Q: What is the target?

A: A nuclear transport factor 2 family protein from Mesorhizobium, or possibly one domain of it. The binder is a nanobody.

Q: Here are the sequences, each numbered sequentially rather than by an antibody scheme.

Target: MENLQRKLHMTPQECSRIVKLLEAARINDWDRFKALSDGDFANDQSMREQFDGSRLIIDYDRINLEQQFGFGVNSDGFRLITGRLVPRDDQRQHVILTIYSKNLNDGTFISVWTFHEDLDVSSI

Starting nanobody: EVQLVESGGGLVQAGGSLRLSCAASGSIGGIYLAGWYRQAPGKQRVVVASISSSGFKNYSNSVKGRFTISRDNAKNTVYLQMNSLKPEDTAVYYCWLFDYGYLLYWGQGTQVTVSS

In silico complex, binder last:
Amino acid sequence: MENLQRKLHMTPQECSRIVKLLEAARINDWDRFKALSDGDFANDQSMREQFDGSRLIIDYDRINLEQQFGFGVNSDGFRLITGRLVPRDDQRQHVILTIYSKNLNDGTFISVWTFHEDLDVSSI
Amino acid sequence: EVQLVESGGGLVQAGGSLRLSCAASGSIGGIYLAGWYRQAPGKQRVVVASISSSGFKNYSNSVKGRFTISRDNAKNTVYLQMNSLKPEDTAVYYCWLFDYGYLLYWGQGTQVTVSS
């Protein structure tokens, strides 16, 4: 099957959920952040640590889903979405948000897989 | 079209080890983010491990301390070393990879079966 990711955009539901996840991070609302993931975190303690660190890095005024996110669709029709969010301070630091998304009959199942920093040290 | 080719799955007794490999069949834009997820029958897909371009590694709680993700950028290959395997690790394991152009590549899945 040809790679469909070049023909598709993120859905309104995916975009809306990402915006809500990032707003929960912006205001330090862990309970809301967790509730916005339809699937359980693979490691709740690790995700809490990722949330606590990553939320402090992101420049929330420069979020741009179209420029910062990409995705692919596998042969089973589910989607893996990743975003590289720009930092407020150290421009080598980014935050990686990775989301699994699957369309259902009456909505979209969205699960947060990663939300951690990524320090670019290759340019040093 | 570039494909990810998975290898290393199979049948193993509890306590044993397997090493999964996942290699790109052609040219890609480098490894930006890569990982493994698994799916057991009747269950949702969950991340097992991921590794970023800076080497940040993430593991699910169920595999932390037992599994190790790594990569070889020169070979465009991602590995999953699975030690101390348990029957609960039985699943199809899928490799995935984002390159720096945000193109996603998938593996076809490899079955891992851990007998008690």
């Amino acid at each position: 099957m040809e790679n469909l990711q070049r023909k598709l955009h993120m859905t309104p539901q995916e975009c809306s959920r990402i915006v809500k996840l990032l707003e929960a991070a912006r205001i330090n609302d862990w309970d809301r952040f967790k509730a916005l993931s339809d699937g359980d975190f693979a490691n709740d303690q690790s995700m809490r640590e990722q949330f606590d660190g990553s939320r402090l890095i992101i420049d929330y005024d420069r979020i741009n889903l179209e420029q910062q996110f990409g995705f692919g669709v596998n042969s089973d029709g589910f989607r893996l979405i990743t975003g590289r969010l720009v930092p407020r301070d150290d421009q080598r630091q980014h935050v990686i948000l990775t989301i699994y998304s699957k369309n259902l009959n009456d909505g979209t199942f969205i699960s947060v897989w990663t939300f951690h920093e990524d320090l670019d040290v290759s340019s040093i | 079209e570039v494909q990810l080719v998975e290898s290393g799955g199979g049948l193993v007794q509890a306590g044993g080890s397997l090493r999964l490999s996942c290699a790109a069949s052609g040219s890609i834009g480098g490894i930006y983010l890569a990982g493994w997820y698994r799916q057991a029958p009747g269950k949702q897909r969950v991340v097992v491990a991921s590794i970023s371009s800076s080497g940040f590694k993430n593991y699910s709680n169920s595999v932390k301390g037992r599994f190790t993700i790594s990569r070889d950028n020169a070979k465009n290959t991602v590995y999953l070393q699975m030690n101390s395997l348990k029957p609960e690790d039985t699943a199809v394991y899928y490799c995935w990879l984002f390159d720096y152009g945000y193109l996603l590549y998938w593996g076809q899945g490899t079955q891992v079966t851990v007998s008690s």

Where is the site?

A: The nanobody's CDR3 and framework lie across the target's strands, around Phe71, Leu80 and Trp113. CDR1 meets target Arg84 and Ile96, while CDR2 reaches the Asp118 loop and the helix carrying Gln50. All structures and binding outcomes here are computed, not measured.

Q: Each trial mutates the parent sequence, meaning the best nanobody so far. Is Ser50 to Tyr, in CDR2, likely to harm binding?

A: Yes, it is likely harmful. Serine only grazes target Thr114. Tyrosine packs against the target's Thr114 and His116 and hydrogen-bonds to its Gln50, but binder Ser54 loses a backbone hydrogen bond to target Asp118. The ring may nudge CDR2 out of place.

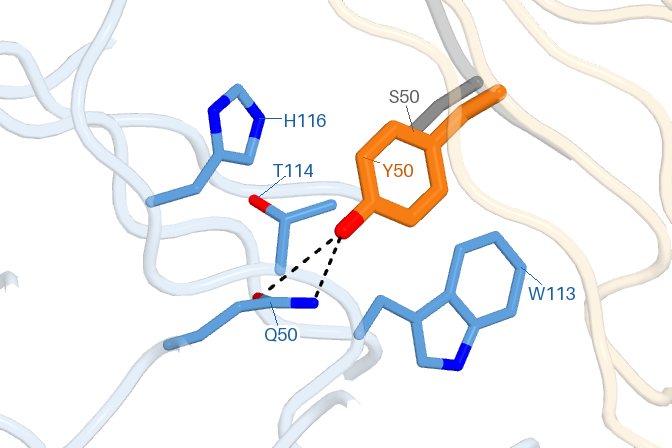
Ser50 to Tyr near target Gln50, Thr114 and His116, with the old side chain gray, the new one orange and target residues blue. Here and below, any dashes link polar atoms that lie close in one sampled model; some don't hold up in repeat predictions, and the text doesn't count them.

Q: Does a variant with Phe56 to Tyr in CDR2 and Leu103 to Asn in CDR3 outperform the parent sequence?

A: No, it is predicted to bind far worse, and has no reliable pose. Phe56 rests on target His116, while Leu103 just brushes target Gln5 and Arg6. Both mutations add polarity, but their effects cannot be separated.

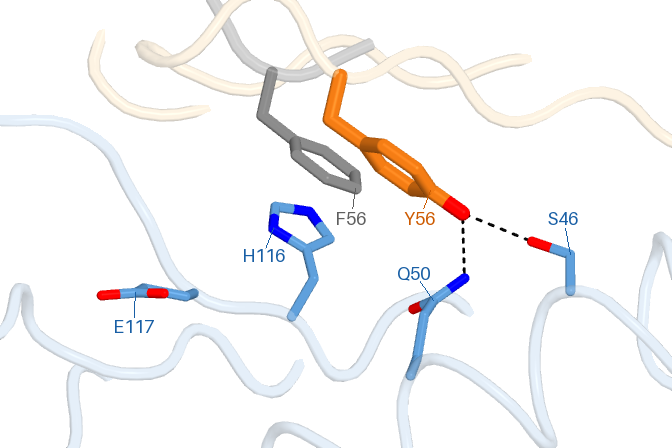
Phe56 to Tyr near target Gln50, His116 and Glu117.

Q: Assess whether Leu33 to Ala in CDR1, with Phe98 to Leu and Leu103 to Tyr in CDR3, damages binding.

A: It does; predicted binding suffers badly, and the variant cannot be placed with confidence. Leu33 covers target Ile96 and Thr98, and Phe98 covers target Phe71, Leu80, Ile81 and Thr82. Shrinking both may leave hollows, though the peripheral Tyr103 could also contribute.

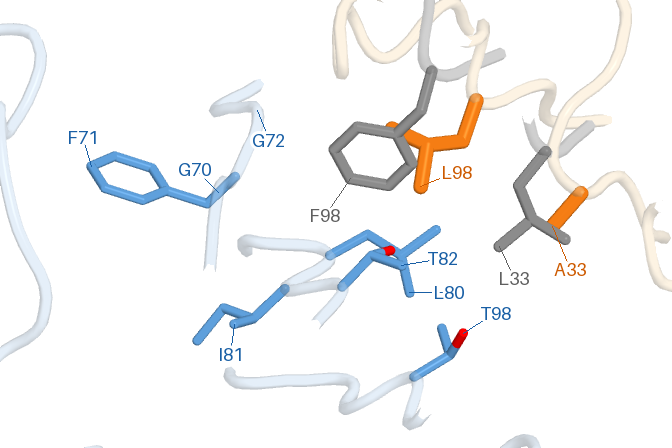
Phe98 to Leu and Leu33 to Ala near target Phe71, Leu80, Thr82 and Thr98.

Q: What would you anticipate from Trp96 to Met with Phe98 to Tyr, both in CDR3?

A: A steep decline in predicted binding, with no trustworthy pose. Trp96 lies against target Leu80 and Trp113. Methionine gives up that broad ring, while tyrosine brings a hydroxyl to Phe98's largely nonpolar patch. Either could be costly.

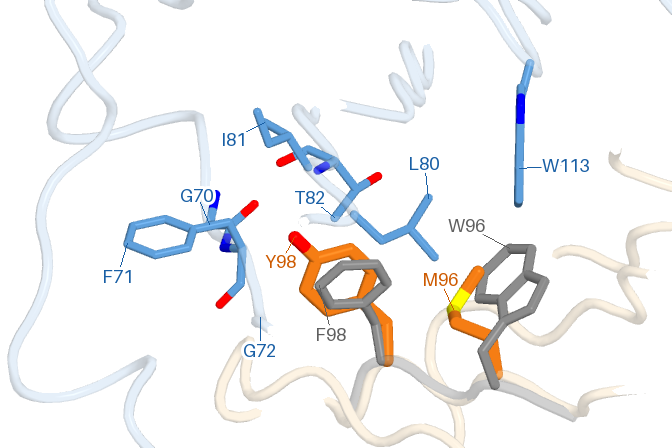
Phe98 to Tyr and Trp96 to Met, laid onto the earlier design's pose, near target Phe71, Leu80 and Trp113.

Q: Is Leu104 to Ile, in CDR3, likely to be harmful?

A: Yes, binding is predicted to weaken, and the pose becomes uncertain. Leucine packs on target Gly72 and Leu80, and its backbone hydrogen-bonds to target Gln5. Isoleucine is equally greasy but branches closer to the backbone, which may fit poorly here.

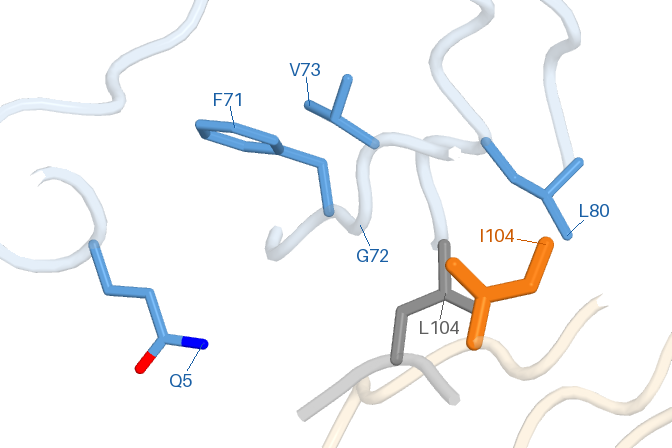
Leu104 to Ile near target Gln5, Gly72 and Leu80.

Q: Does Tyr32 to Val, in CDR1, outperform the parent sequence?

A: Yes, it does in the predictions, and Val32 is carried forward. Valine retains tyrosine's contacts with target Arg84 and Ile96, so the ring seems dispensable. Nearby packing shifts: binder Tyr100 gains target Arg84, while binder Phe98 loses target Phe71 and Leu80. These exchanges do not clearly explain the gain.

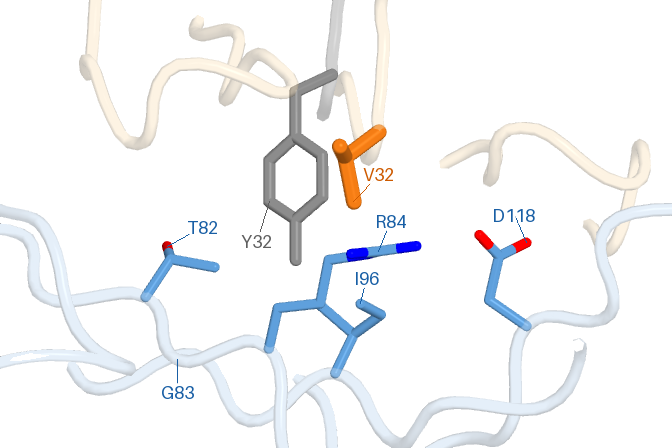
Tyr32 to Val near target Arg84 and Ile96.

Q: Assess whether Leu33 to Ile in CDR1, with Tyr100 to Asn and Leu104 to Tyr in CDR3, damages binding.

A: It doesn't; predicted binding improves, and all three join the parent sequence. Ile33 keeps target Ile96 and adds Thr114, while Asn100 gives up the contact with target Arg84. Tyr104 still lies on target Phe71 and Leu80, and now hydrogen-bonds to target Thr82. A ring with a polar tip plausibly suits this mixed surface, but no single mutation can be credited.

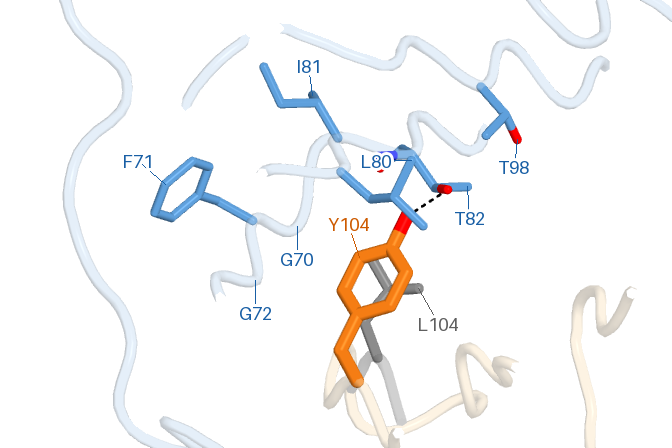
Leu104 to Tyr near target Phe71, Gly72, Leu80 and Thr82.

Q: What would you expect from Tyr102 to Phe, in CDR3?

A: Essentially no change in predicted binding, so Tyr102 stays. Both rings pack on target Gln68 and Phe69, and phenylalanine also touches target Gly70. The hydroxyl appears to contribute little.

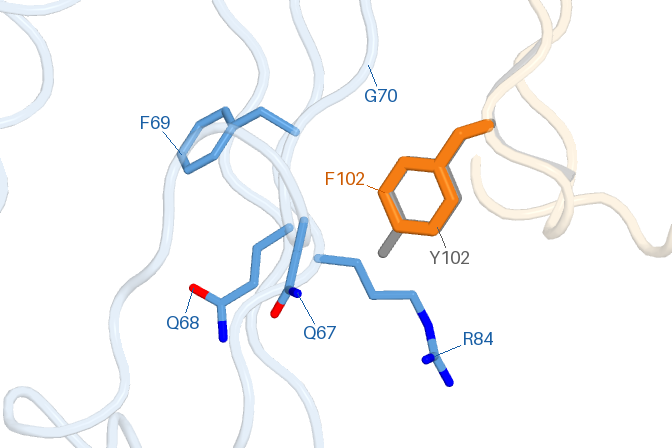
Tyr102 to Phe near target Gln68, Phe69 and Gly70.

Q: Is Phe98 to Ser with Tyr102 to Leu likely to harm binding?

A: Yes, it is likely very harmful. Phe98 sits on target Gly70 and Thr82, whereas serine scarcely reaches Thr82. Leu102 leaves target Gln68, keeps Phe69 and picks up Gly70, Thr82 and Arg84. Binder Trp106 also loses target Phe78 and Leu80. Removing both rings may loosen the packing across the strands.

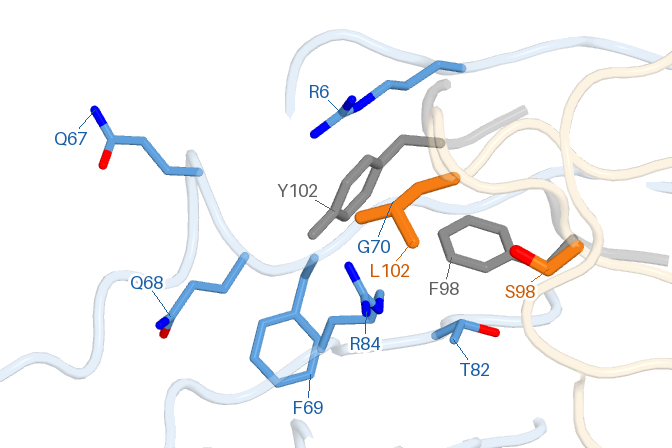
Tyr102 to Leu and Phe98 to Ser near target Phe69, Gly70, Thr82 and Arg84.

Q: Does Phe98 to Val alone outperform the parent sequence?

A: No, it is expected to bind less well. Valine loses target Gly70 and only skims Leu80 and Thr82. Binder Tyr102 and Tyr104 gain hydrogen bonds to the target's backbone, but these apparently cannot replace the ring's packing.

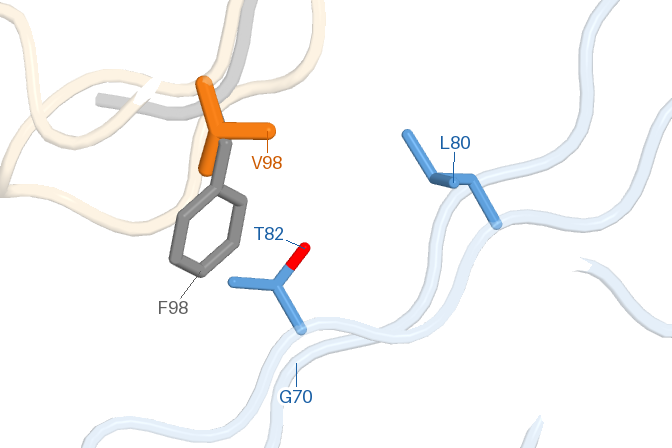
Phe98 to Val near target Gly70, Leu80 and Thr82.

Q: Assess whether Tyr102 to Trp damages binding.

A: It doesn't; predicted binding is stable, and the parent sequence keeps tyrosine. Tryptophan holds on to target Gln68 and Phe69 and extends to Arg6, Gly70 and Arg84. The extra reach brings no clear benefit, suggesting that any of these aromatic rings will serve.

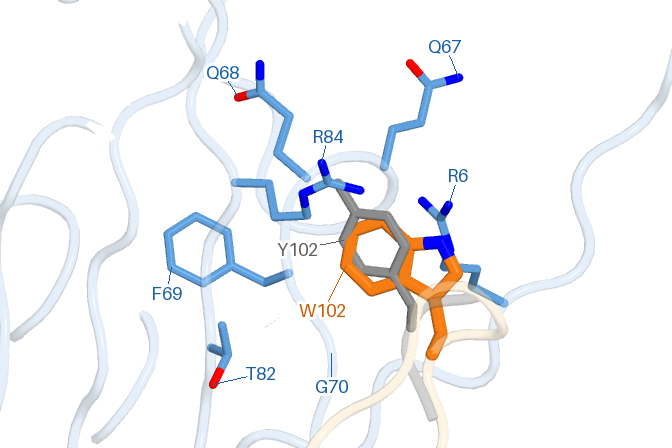
Tyr102 to Trp near target Arg6, Gln68, Phe69 and Arg84.

Q: If you tried Ser52 to Ile, in CDR2, what would you anticipate?

A: A decline in predicted binding. Serine hydrogen-bonds to target Asp118, whereas isoleucine packs on target His116 instead. The acidic side chain loses a partner, and a nonpolar contact seems a poor substitute.

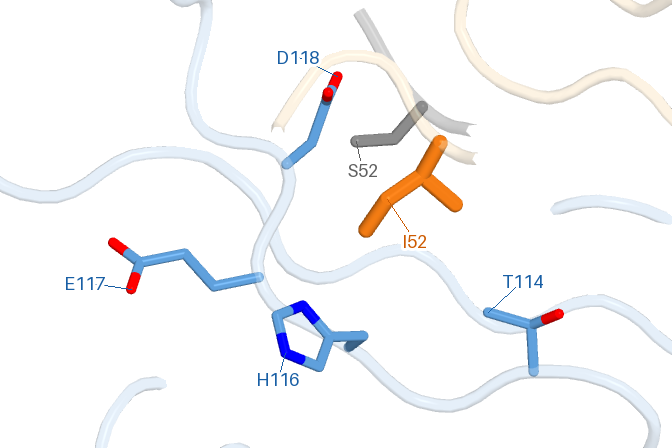
Ser52 to Ile near target His116 and Asp118.

Q: Is combining Val32 to Tyr, Ile33 to Pro and Tyr104 to Leu likely to be harmful?

A: Yes, severely so in the predictions, and no dependable pose emerges. The parent sequence uses these positions to contact target Arg84, Ile96, Thr114 and the Leu80 patch. Tyr32 and Leu104 restore starting residues, so proline, which constrains the backbone and could distort CDR1, is a suspect, though it is not tested alone.

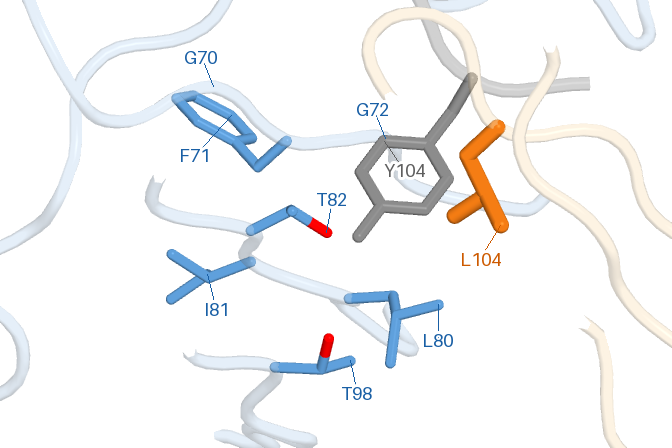
Tyr104 to Leu near target Phe71, Leu80 and Thr82.

Q: Does Val32 to Ile in CDR1, with Asn58 to Tyr in CDR2, outperform the parent sequence?

A: Yes, it is predicted to bind better, and both mutations are kept. Ile32 touches target Arg84 as valine does. Asn58 hydrogen-bonds to target Gln50 and the Trp113 backbone; Tyr58 instead packs on target Ala42, Asn43 and Ser46 and bonds to the Asn43 backbone. Binder Arg45 also gains a hydrogen bond to target Tyr100. Covering this loop and helix may help, although Ile32 could share the credit.

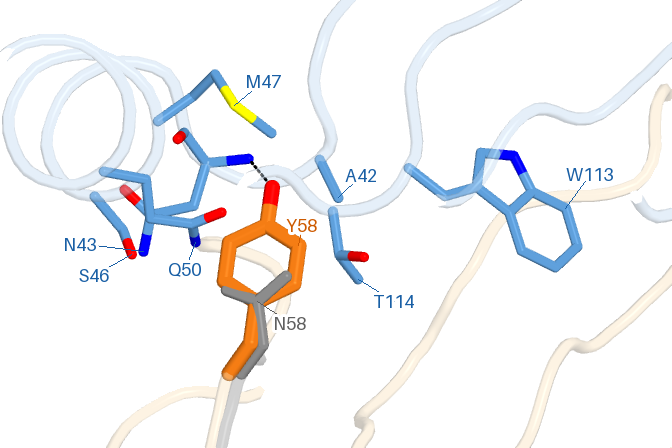
Asn58 to Tyr near target Ala42, Asn43, Ser46 and Gln50.

Q: Assess whether Phe56 to Ile, Tyr58 to Asn and Tyr104 to Leu together damage binding.

A: They do; modelled binding drops sharply. Phe56 spans target Gln50, His116, Leu119 and Val121, while isoleucine reaches only Leu119. Asn58 trades its packing for hydrogen bonds to target Ser46, Gln50 and His116, and Leu104 loses the bond to target Thr82. The smaller side chains probably cover too little surface, but the blame cannot be apportioned.

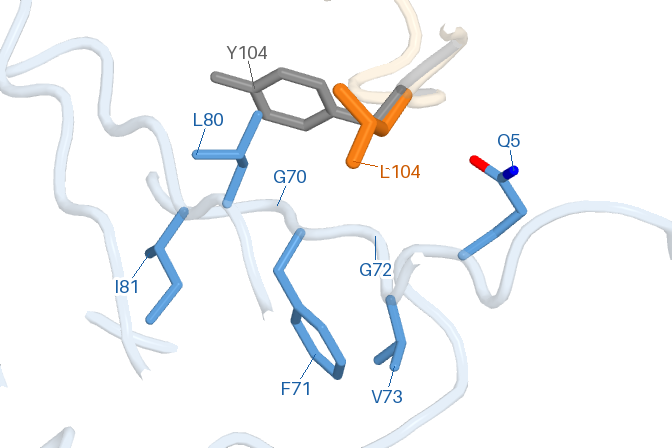
Tyr104 to Leu near target Gln5, Phe71, Gly72 and Leu80.

Q: What would you expect from Asn100 to Tyr with Leu103 to Asp, both in CDR3?

A: Weaker predicted binding. Tyr100 regains target Arg84, while neither leucine nor aspartate at 103 makes steady contact. Farther off, binder Arg45 loses its hydrogen bond to the target's own Tyr100. The local contacts do not explain the decline; an effect on the loop's shape or charge is possible.

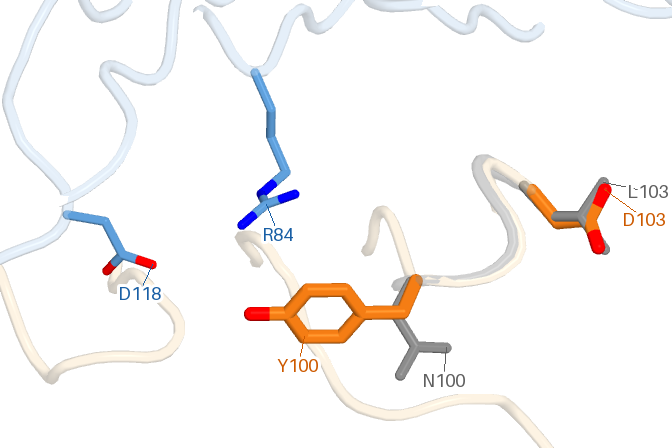
Leu103 to Asp and Asn100 to Tyr, with target Arg84 and Asp118.

Q: Is Ser54 to Leu with Phe56 to Leu, both in CDR2, likely to harm binding?

A: Yes, it is likely harmful. Leu54 still packs on target Asp118 and Leu119 and keeps its backbone hydrogen bond, but loses serine's other bonds to Asp118. Leu56 gives up the ring's broad contacts and merely grazes target Glu117. Either loss could account for the result.

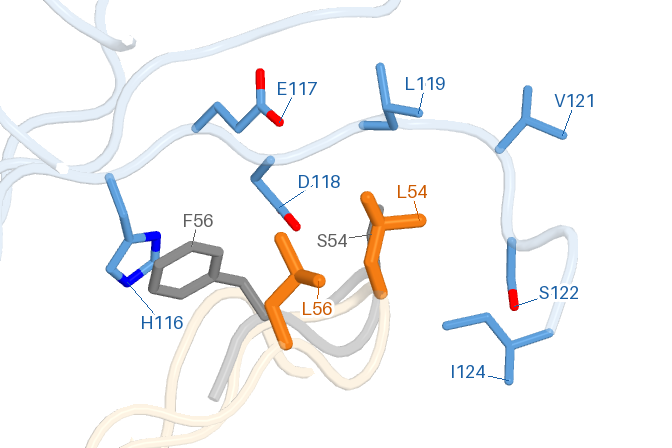
Ser54 to Leu and Phe56 to Leu near target His116, Glu117, Asp118 and Leu119.

Q: Which design is best overall?

A: The one carrying Tyr32 to Ile, Leu33 to Ile, Asn58 to Tyr, Tyr100 to Asn and Leu104 to Tyr. It is predicted to bind far better than the start, with a confidently modelled interface.

Final nanobody: EVQLVESGGGLVQAGGSLRLSCAASGSIGGIIIAGWYRQAPGKQRVVVASISSSGFKYYSNSVKGRFTISRDNAKNTVYLQMNSLKPEDTAVYYCWLFDNGYLYYWGQGTQVTVSS

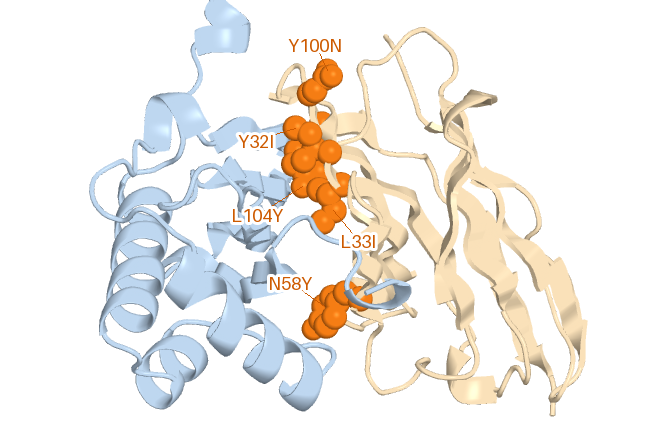
The whole final complex, with the target pale blue, the binder pale orange and side chains that differ from the start as orange spheres.

Q: What does this target want from a binder?

A: The predictions favor aromatic cover over the target's strands, from Gly70 and Leu80 across to Trp113, supplied by binder Tyr37, Trp96, Phe98, Tyr104 and Trp106. Phe98 has direct support from a single mutation, and Tyr104 offers a hydroxyl to target Thr82. Binder position 102 accepts Tyr, Phe or Trp about equally, while Arg45 keeps a salt bridge to target Asp76 in the best design.

In CDR1, they favor compact, branched nonpolar residues at 32 and 33, against target Arg84 and Ile96. In CDR2, they favor small hydrogen-bonding residues at 52 to 54 for target Asp118, flanked by Phe56 on target His116 and Tyr58 on the Ala42 loop. Several of these preferences rest on combined mutations and are less certain.

The binder changes to avoid are tyrosine at 50, isoleucine at 52 or 104, and shrinking Phe98. Replacing Trp96 or Phe56, or putting proline at 33, also looks risky, though each is tested only in combination. Added contacts alone do not ensure better predicted binding, especially when they cost existing packing or hydrogen bonds.